How does a small protein grip a surface that is largely polar and rich in acid? The target, a HicB-like antitoxin domain-containing protein, presents a helix studded with carboxylates beside strands that offer backbone groups, glutamine and a few aromatic rings. A binder must replace the water around these groups with suitable partners.

Target sequence: MEYTVILHPAEEGGYWGEVPALEGCFSQGQTVEETISNIREAIESHLIALKEDGKQAPKDQTMVFSHIEI

Starting minibinder, 92 residues: QHYISREEYLAFKSAIESGDEKGALELLEKFKTDKEYNPRQSLISILLNVQNKLALLLLEEMLKEVDEDPEGYDSAIIAQLKRVYEKVKAAN

Here is the predicted structure of the unmutated complex.
């Protein structure tokens, strides 16, 4: 199962990440690799919590990124 | 949402890596009592990254707090804490 992760550079350095398909699933790290590792753990924990609540894992959200010239 | 600063992230990690129990506990207490600075997901991730005896001690403290008030915590945080505790315990 795959989930899209969006990484944001933090203002003071480092990164934080969010998972569009999993509301409230966040983590942070000092490098991209560390942030991805931490968010993977957060995803797994989020899915376990959903299962314990009797909920199904949501499917990944479809996203399209584009550029618009002004 | 409010994540801990880079300075706080590194200070917490460094305190745990160096075995500074007093410093690590002071930082943990600051994060637990300040709603603006309560990014538990990041704290637990740091403890997993270090996986030493002091990290295990802090995970035990966090588990005790959850056991005393499980309704006050996000279920994903509780799941993360339990999973990380088992991994760090197995490493020590």
């Amino acid at each position: 199962m795959e989930y899209t992760v969006i990484l944001h550079p933090a203002e003071e350095g480092g990164y934080w990440g969010e998972v569009p398909a999993l509301e409230g699933c966040f983590s942070q790290g000092q490098t991209v690799e560390e942030t991805i590792s931490n968010i993977r753990e957060a995803i797994e924990s989020h899915l376990i919590a959903l299962k314990e609540d009797g909920k199904q894992a949501p499917k990944d959200q479809t996203m399209v990124f584009s550029h618009i010239e002004i | 949402q409010h994540y801990i600063s880079r300075e706080e992230y590194l200070a917490f990690k460094s305190a745990i890596e160096s075995g500074d129990e007093k410093g690590a506990l002071e930082l943990l207490e600051k994060f637990k009592t300040d709603k603006e600075y309560n990014p538990r997901q990041s704290l637990i991730s740091i403890l997993l990254n270090v996986q030493n005896k002091l990290a295990l001690l802090l995970l035990e403290e966090m588990l005790k707090e959850v056991d005393e008030d499980p309704e006050g915590y996000d279920s994903a945080i509780i799941a993360q804490l339990k999973r990380v505790y088992e991994k760090v315990k197995a490493a020590n």

All structures and effects described here are computed predictions, unverified by experiment. Each mutant is made from, and compared with, the template, meaning the best binder so far.

Q1W+Q80Y changes a loop residue with no steady target contact and a helix 5 glutamine that rests against target S45. When introduced into this binder, the pair is predicted to impair binding severely. No reliable bound arrangement emerges. Tyrosine may be too bulky against the target helix, but the two mutations cannot be judged separately.

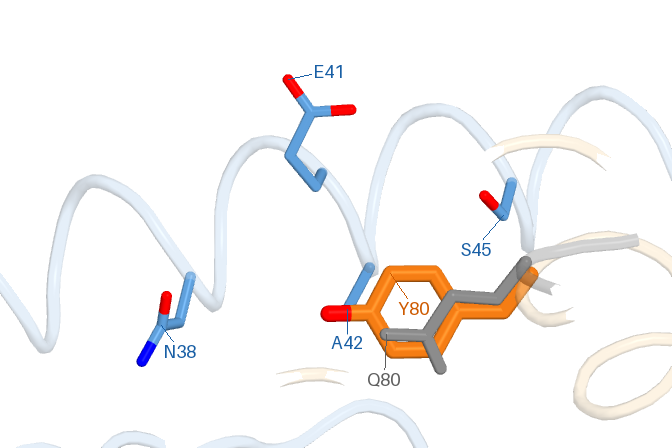
Q80Y near target N38, E41, A42 and S45, with the old side chain gray, the new one orange and target residues blue. Here and below, any dashes link polar atoms that lie close in one sampled model; the text counts only contacts that most of the models share.

Y9R+S45P replaces a helix 1 tyrosine, which lies across target Q28, G29 and Q30 and hydrogen-bonds to E34, and a helix 3 serine touching target N38. Relative to the template, this mutant is expected to bind far worse. Its placement is uncertain. Proline could disrupt helix 3, although the arginine may also contribute.

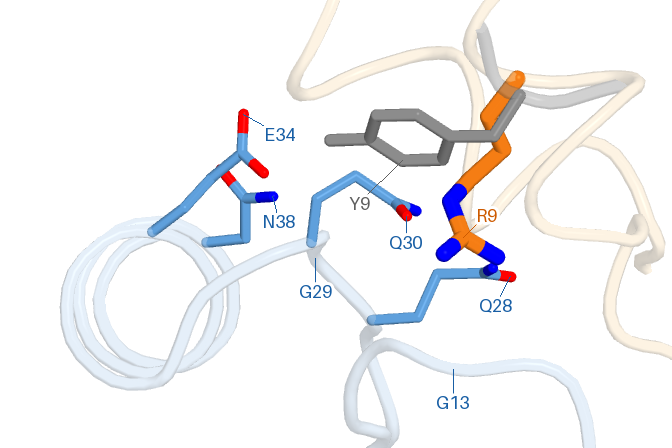
Y9R, overlaid on the template's pose, near target Q28, Q30 and E34.

Y3Q exchanges a loop tyrosine that sits against target W16 and Q28. The predicted consequence for complex formation is a large loss. The binder has no well-defined position, suggesting that flexible, polar glutamine cannot replace a broad ring beside the target's strands.

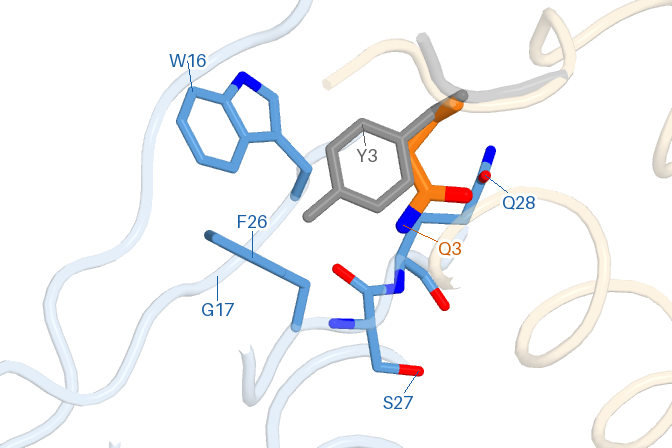
Y3Q, overlaid on the template's pose, near target W16, F26 and Q28.

A76L enlarges the helix 5 alanine that meets target H46. Modelled with the target, this mutant is seemingly a much weaker binder. Its contacts cannot be assigned reliably, but the helices probably approach too closely here to admit leucine.

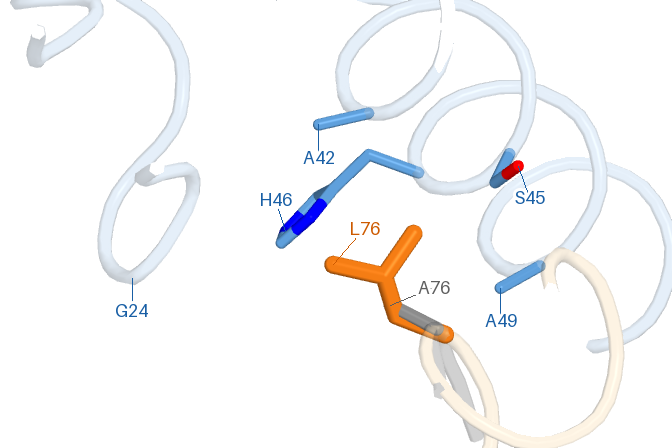
A76L, overlaid on the template's pose, near target S45, H46 and A49.

R6Y+A76H alters that same alanine and a helix 1 arginine, which touches target E12 and G13, makes a backbone hydrogen bond with E12 and also bonds to Q30. Following these mutations, the complex is predicted to be far less stable. No convincing interface forms. Crowding at position 76 would fit the leucine result, leaving the tyrosine's effect unknown.

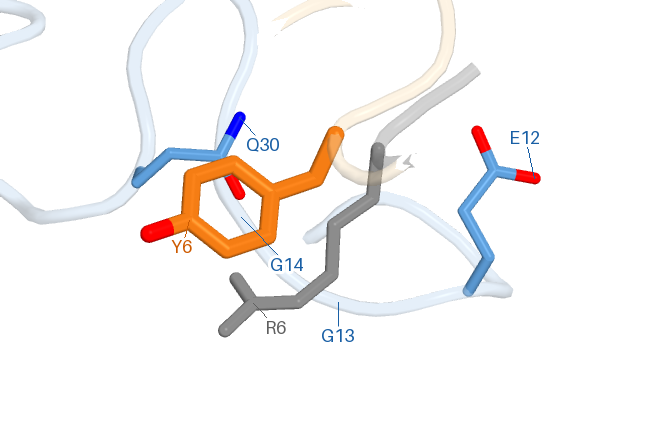
R6Y, overlaid on the template's pose, near target E12, G13 and Q30.

S42Q+A76E lengthens a helix 3 serine hydrogen-bonded to target Q28 and puts an acid in place of the alanine against target H46. With both in place, the modelled binder appears to fall far short of the template. Its docking is unresolved. Any attraction between glutamate and histidine may be outweighed by extra bulk at either site.

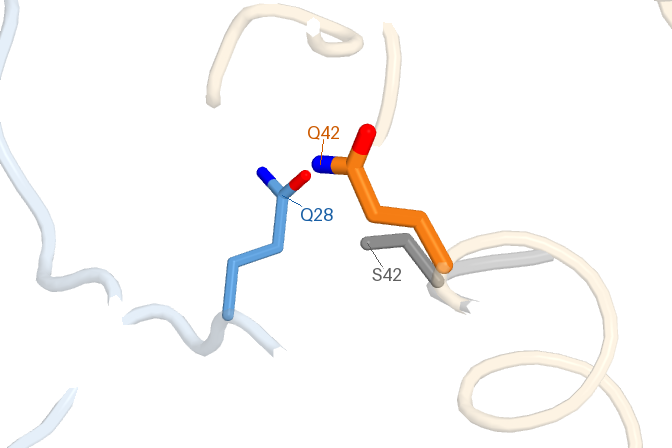
S42Q, overlaid on the template's pose, beside target Q28.

Q41F+A79L changes a helix 3 glutamine that hydrogen-bonds to the backbone of target F26 and a helix 5 alanine touching target S45. Introduced together, they are expected to weaken binding greatly. There is no dependable structure, and this pair alone cannot show which mutation is responsible.

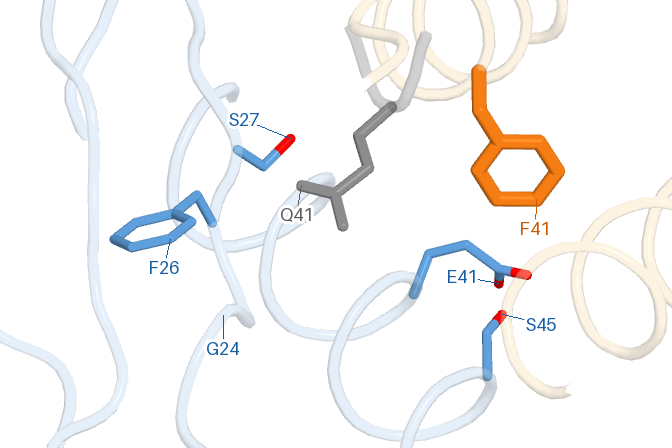
Q41F from the double mutant, overlaid on the template's pose, near target G24, F26 and S27.

Q41F alone isolates the change to that backbone-bonding glutamine. Compared with the template, it is predicted to bind far worse. Again no clear complex emerges, plausibly because phenylalanine adds bulk and cannot hydrogen-bond to the target backbone. This could account for the preceding result, which therefore says little about A79L.

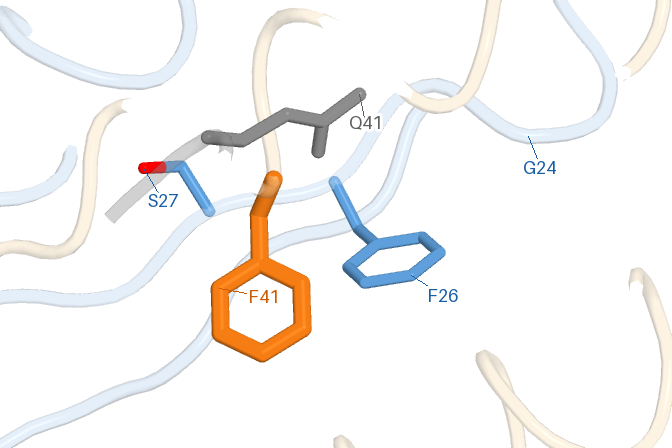
Q41F near target G24, F26 and S27.

K87E reverses the charge of a helix 5 lysine that forms a salt bridge with target E41. The computed effect on complex formation is a heavy loss. The bound geometry is uncertain, but the likely cause is repulsion between the new carboxylate and the acidic target helix.

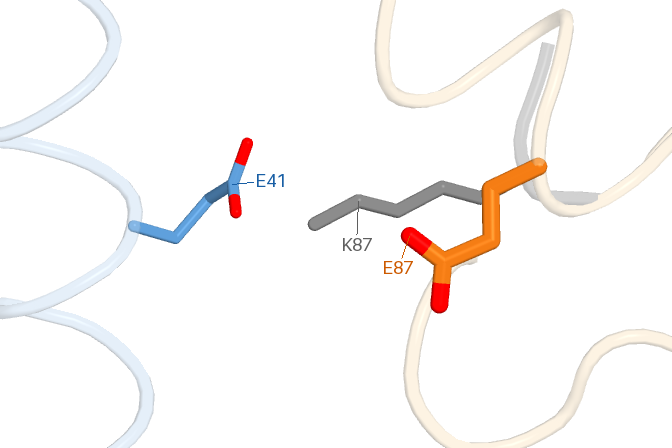
K87E, overlaid on the template's pose, beside target E41.

A79V adds two methyl groups to the alanine against target S45. In the modelled complex, this mutant is seemingly a stronger binder, and it becomes the template. V79 keeps that contact and reaches target I48 and A49, probably covering a small nonpolar patch that alanine leaves exposed. Elsewhere, binder Q41 settles against target F26 and binder S75 hydrogen-bonds to target D53, while binder Y9 loses its packing against target E34.

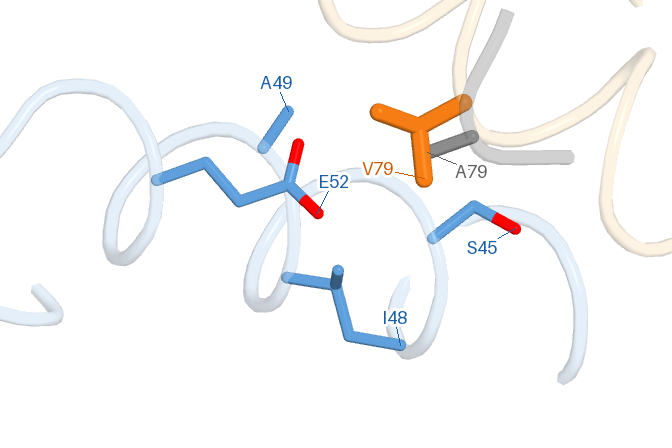
A79V near target S45, I48, A49 and E52.

E7K+S75H changes a helix 1 glutamate with no steady target contact and the helix 5 serine bonded to target D53. Following these mutations, the complex is predicted to be more stable, and both are carried forward. H75 lies against target A49 and E52 and hydrogen-bonds to E52 and D53. K7 only grazes target E12, and binder R6 loses its backbone hydrogen bond to that residue. Histidine's longer reach is a plausible explanation, but the charge reversal could also help near an acidic target, and neither is tested alone.

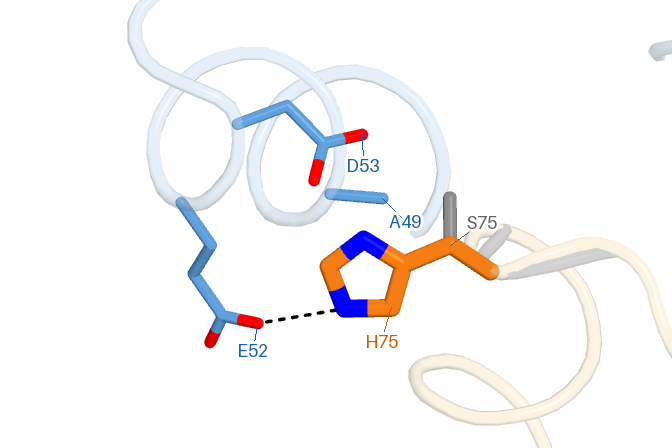
S75H near target A49, E52 and D53.

Q41N shortens the glutamine that now touches target F26 and hydrogen-bonds to the backbones of G24 and F26. With it in place, the binder appears to match the template in predicted binding, and glutamine stays. N41 loses the G24 bond but preserves both interactions with F26, while binder H2 gains contact with target W16. Set beside Q41F, this suggests that the amide matters more than its exact reach.

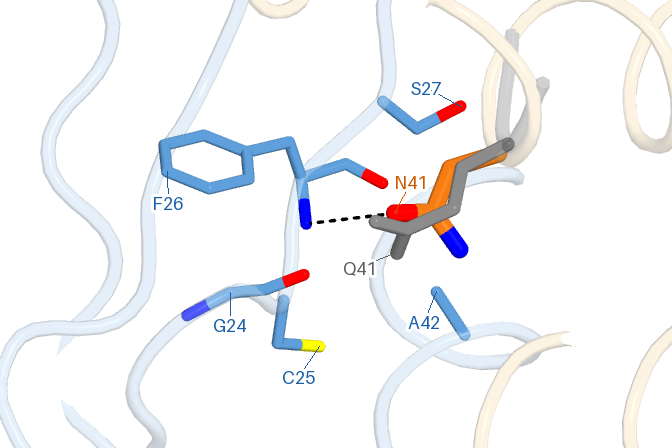
Q41N near target G24, C25, F26 and S27.

V79I+R83H alters the valine on target S45, I48 and A49 and a helix 5 arginine. That arginine forms salt bridges with target E41 and E44, hydrogen-bonds to S45 and leans on I48. When introduced into the template, the pair is predicted to impair binding sharply. No trustworthy arrangement results. Histidine, shorter and mostly neutral, probably cannot sustain the arginine's network, though isoleucine might also crowd its site.

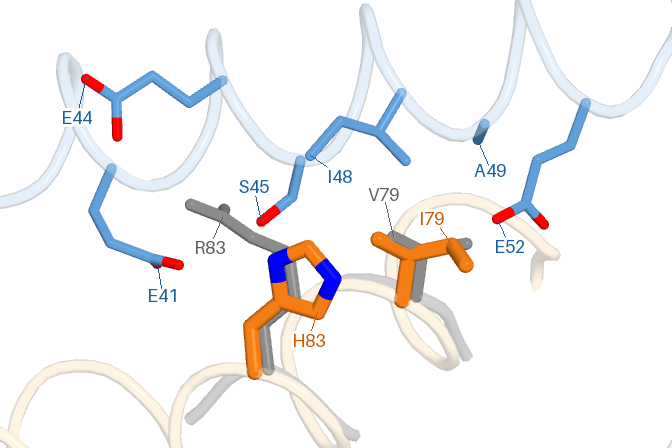
V79I+R83H near target E41, E44, S45, I48 and A49.

R6M puts an uncharged, flexible side chain in place of the arginine resting on target E12 and G13. Relative to the template, this mutant is predicted to bind better, and the mutation is carried forward. M6 fits against target G13, G14 and Q30. Glycines leave the backbone accessible, and methionine may cover it without the cost of burying a charge. Binder K13 also gains a hydrogen bond to target Q30, while binder N49 loses one to target E34.

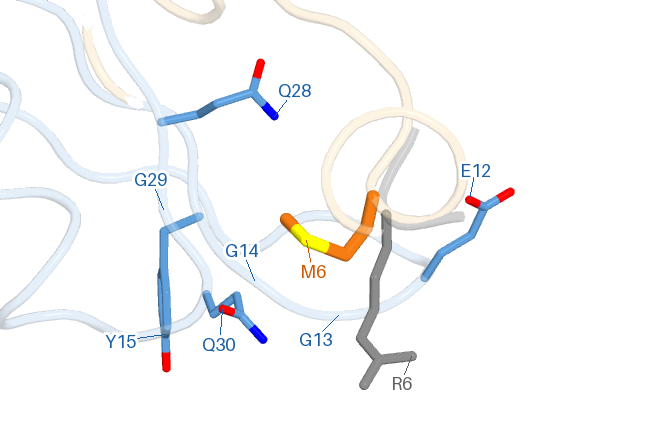
R6M near target E12, G13, G14 and Q30.

L10S+V79Q makes two nonpolar residues polar: the helix 1 leucine against target Q30 and the valine on target S45, I48 and A49. The predicted consequence for binding is a loss, so the template stands. S10 hydrogen-bonds to target Q30, and Q79 bonds to target E52, keeping contact with I48 and A49 but leaving S45. Binder Y9 adds bonds to target N38 and the Q28 backbone. These new hydrogen bonds must compete with water and may not repay the lost nonpolar packing, though each mutation's share is unknown.

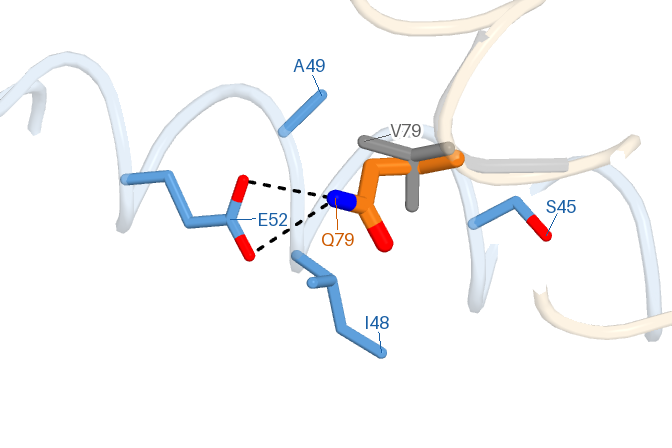
V79Q near target S45, I48, A49 and E52.

K13R exchanges the helix 1 lysine that hydrogen-bonds to target Q30 and forms a salt bridge with E34. Modelled with the target, this mutant is seemingly no different as a binder, and lysine stays. R13 keeps the salt bridge without the Q30 bond, suggesting that either positive side chain serves.

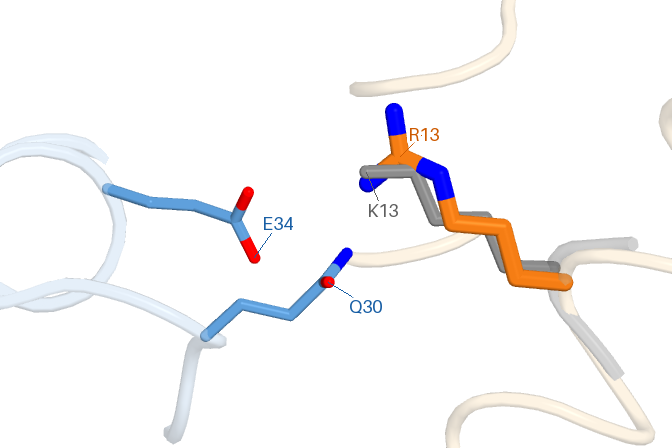
K13R near target Q30 and E34.

R83D places a short acid where arginine bridges target E41 and E44 and contacts S45 and I48. Following this mutation, the computed complex is far less stable. Those interactions disappear, and D83 sits close to the like charge of target E41. Repulsion and the lost network probably both contribute, consistent with the result for the pair containing R83H.

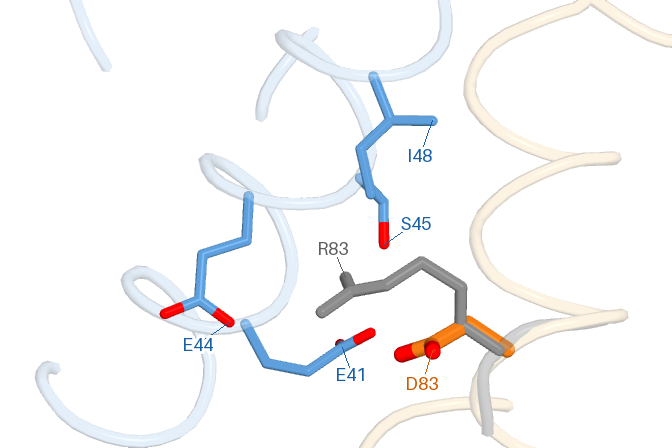
R83D near target E41, E44, S45 and I48.

Y9T+K13R changes the tyrosine that spans target Q28, G29 and Q30 and bonds to E34, along with the lysine engaging target Q30 and E34. With both in place, the binder appears to equal the template in predicted binding, and neither is adopted. T9 touches and hydrogen-bonds to target Q28, while R13 engages both Q30 and E34. Binder M6 gains packing against target A10 and Q28, as does binder N49 against target E34. Meanwhile, binder H2, Y3 and I4 lose their respective contacts with target F26, W16 and Q28. The gains may offset the losses, which would mean that this end of the interface can rearrange.

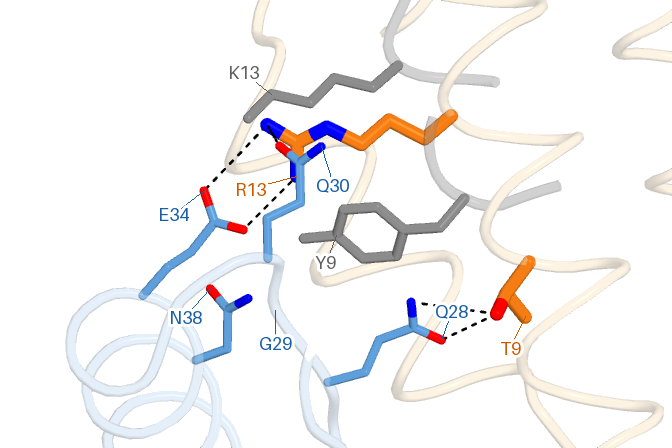
Y9T+K13R near target Q28, G29, Q30 and E34.

The best design overall carries R6M+E7K+S75H+A79V. It is predicted to bind far better than the starting design, and its interface is modelled with confidence.

Final sequence: QHYISMKEYLAFKSAIESGDEKGALELLEKFKTDKEYNPRQSLISILLNVQNKLALLLLEEMLKEVDEDPEGYDHAIIVQLKRVYEKVKAAN

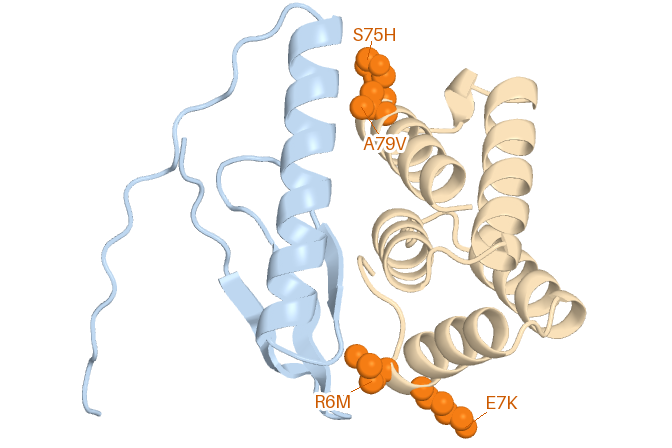
The final complex, with the target pale blue, the binder pale orange and the side chains of R6M, E7K, S75H and A79V as orange spheres.

Along the target's acidic helix, the predictions favor complementary charge and closely fitted side chains. Binder position 83 suits arginine, which reaches target E41 and E44, and position 79 suits valine against target I48 and A49. Position 76 appears to need something as small as alanine opposite target H46. Histidine at 75 reaches target E52 and D53, although its predicted benefit is seen only together with lysine at 7.

Toward the target's strands, the predictions favor an aromatic ring at binder position 3, methionine at 6 over target G13 and G14, and glutamine or asparagine at 41 for the target F26 backbone. Position 13 accepts lysine or arginine opposite target E34, and position 9 tolerates threonine, at least alongside R13. The changes to avoid are acids at 83 or 87, bulk at 76, and loss of the ring at 3 or the amide at 41. Making positions 10 and 79 polar together is also disfavored, even though it adds hydrogen bonds.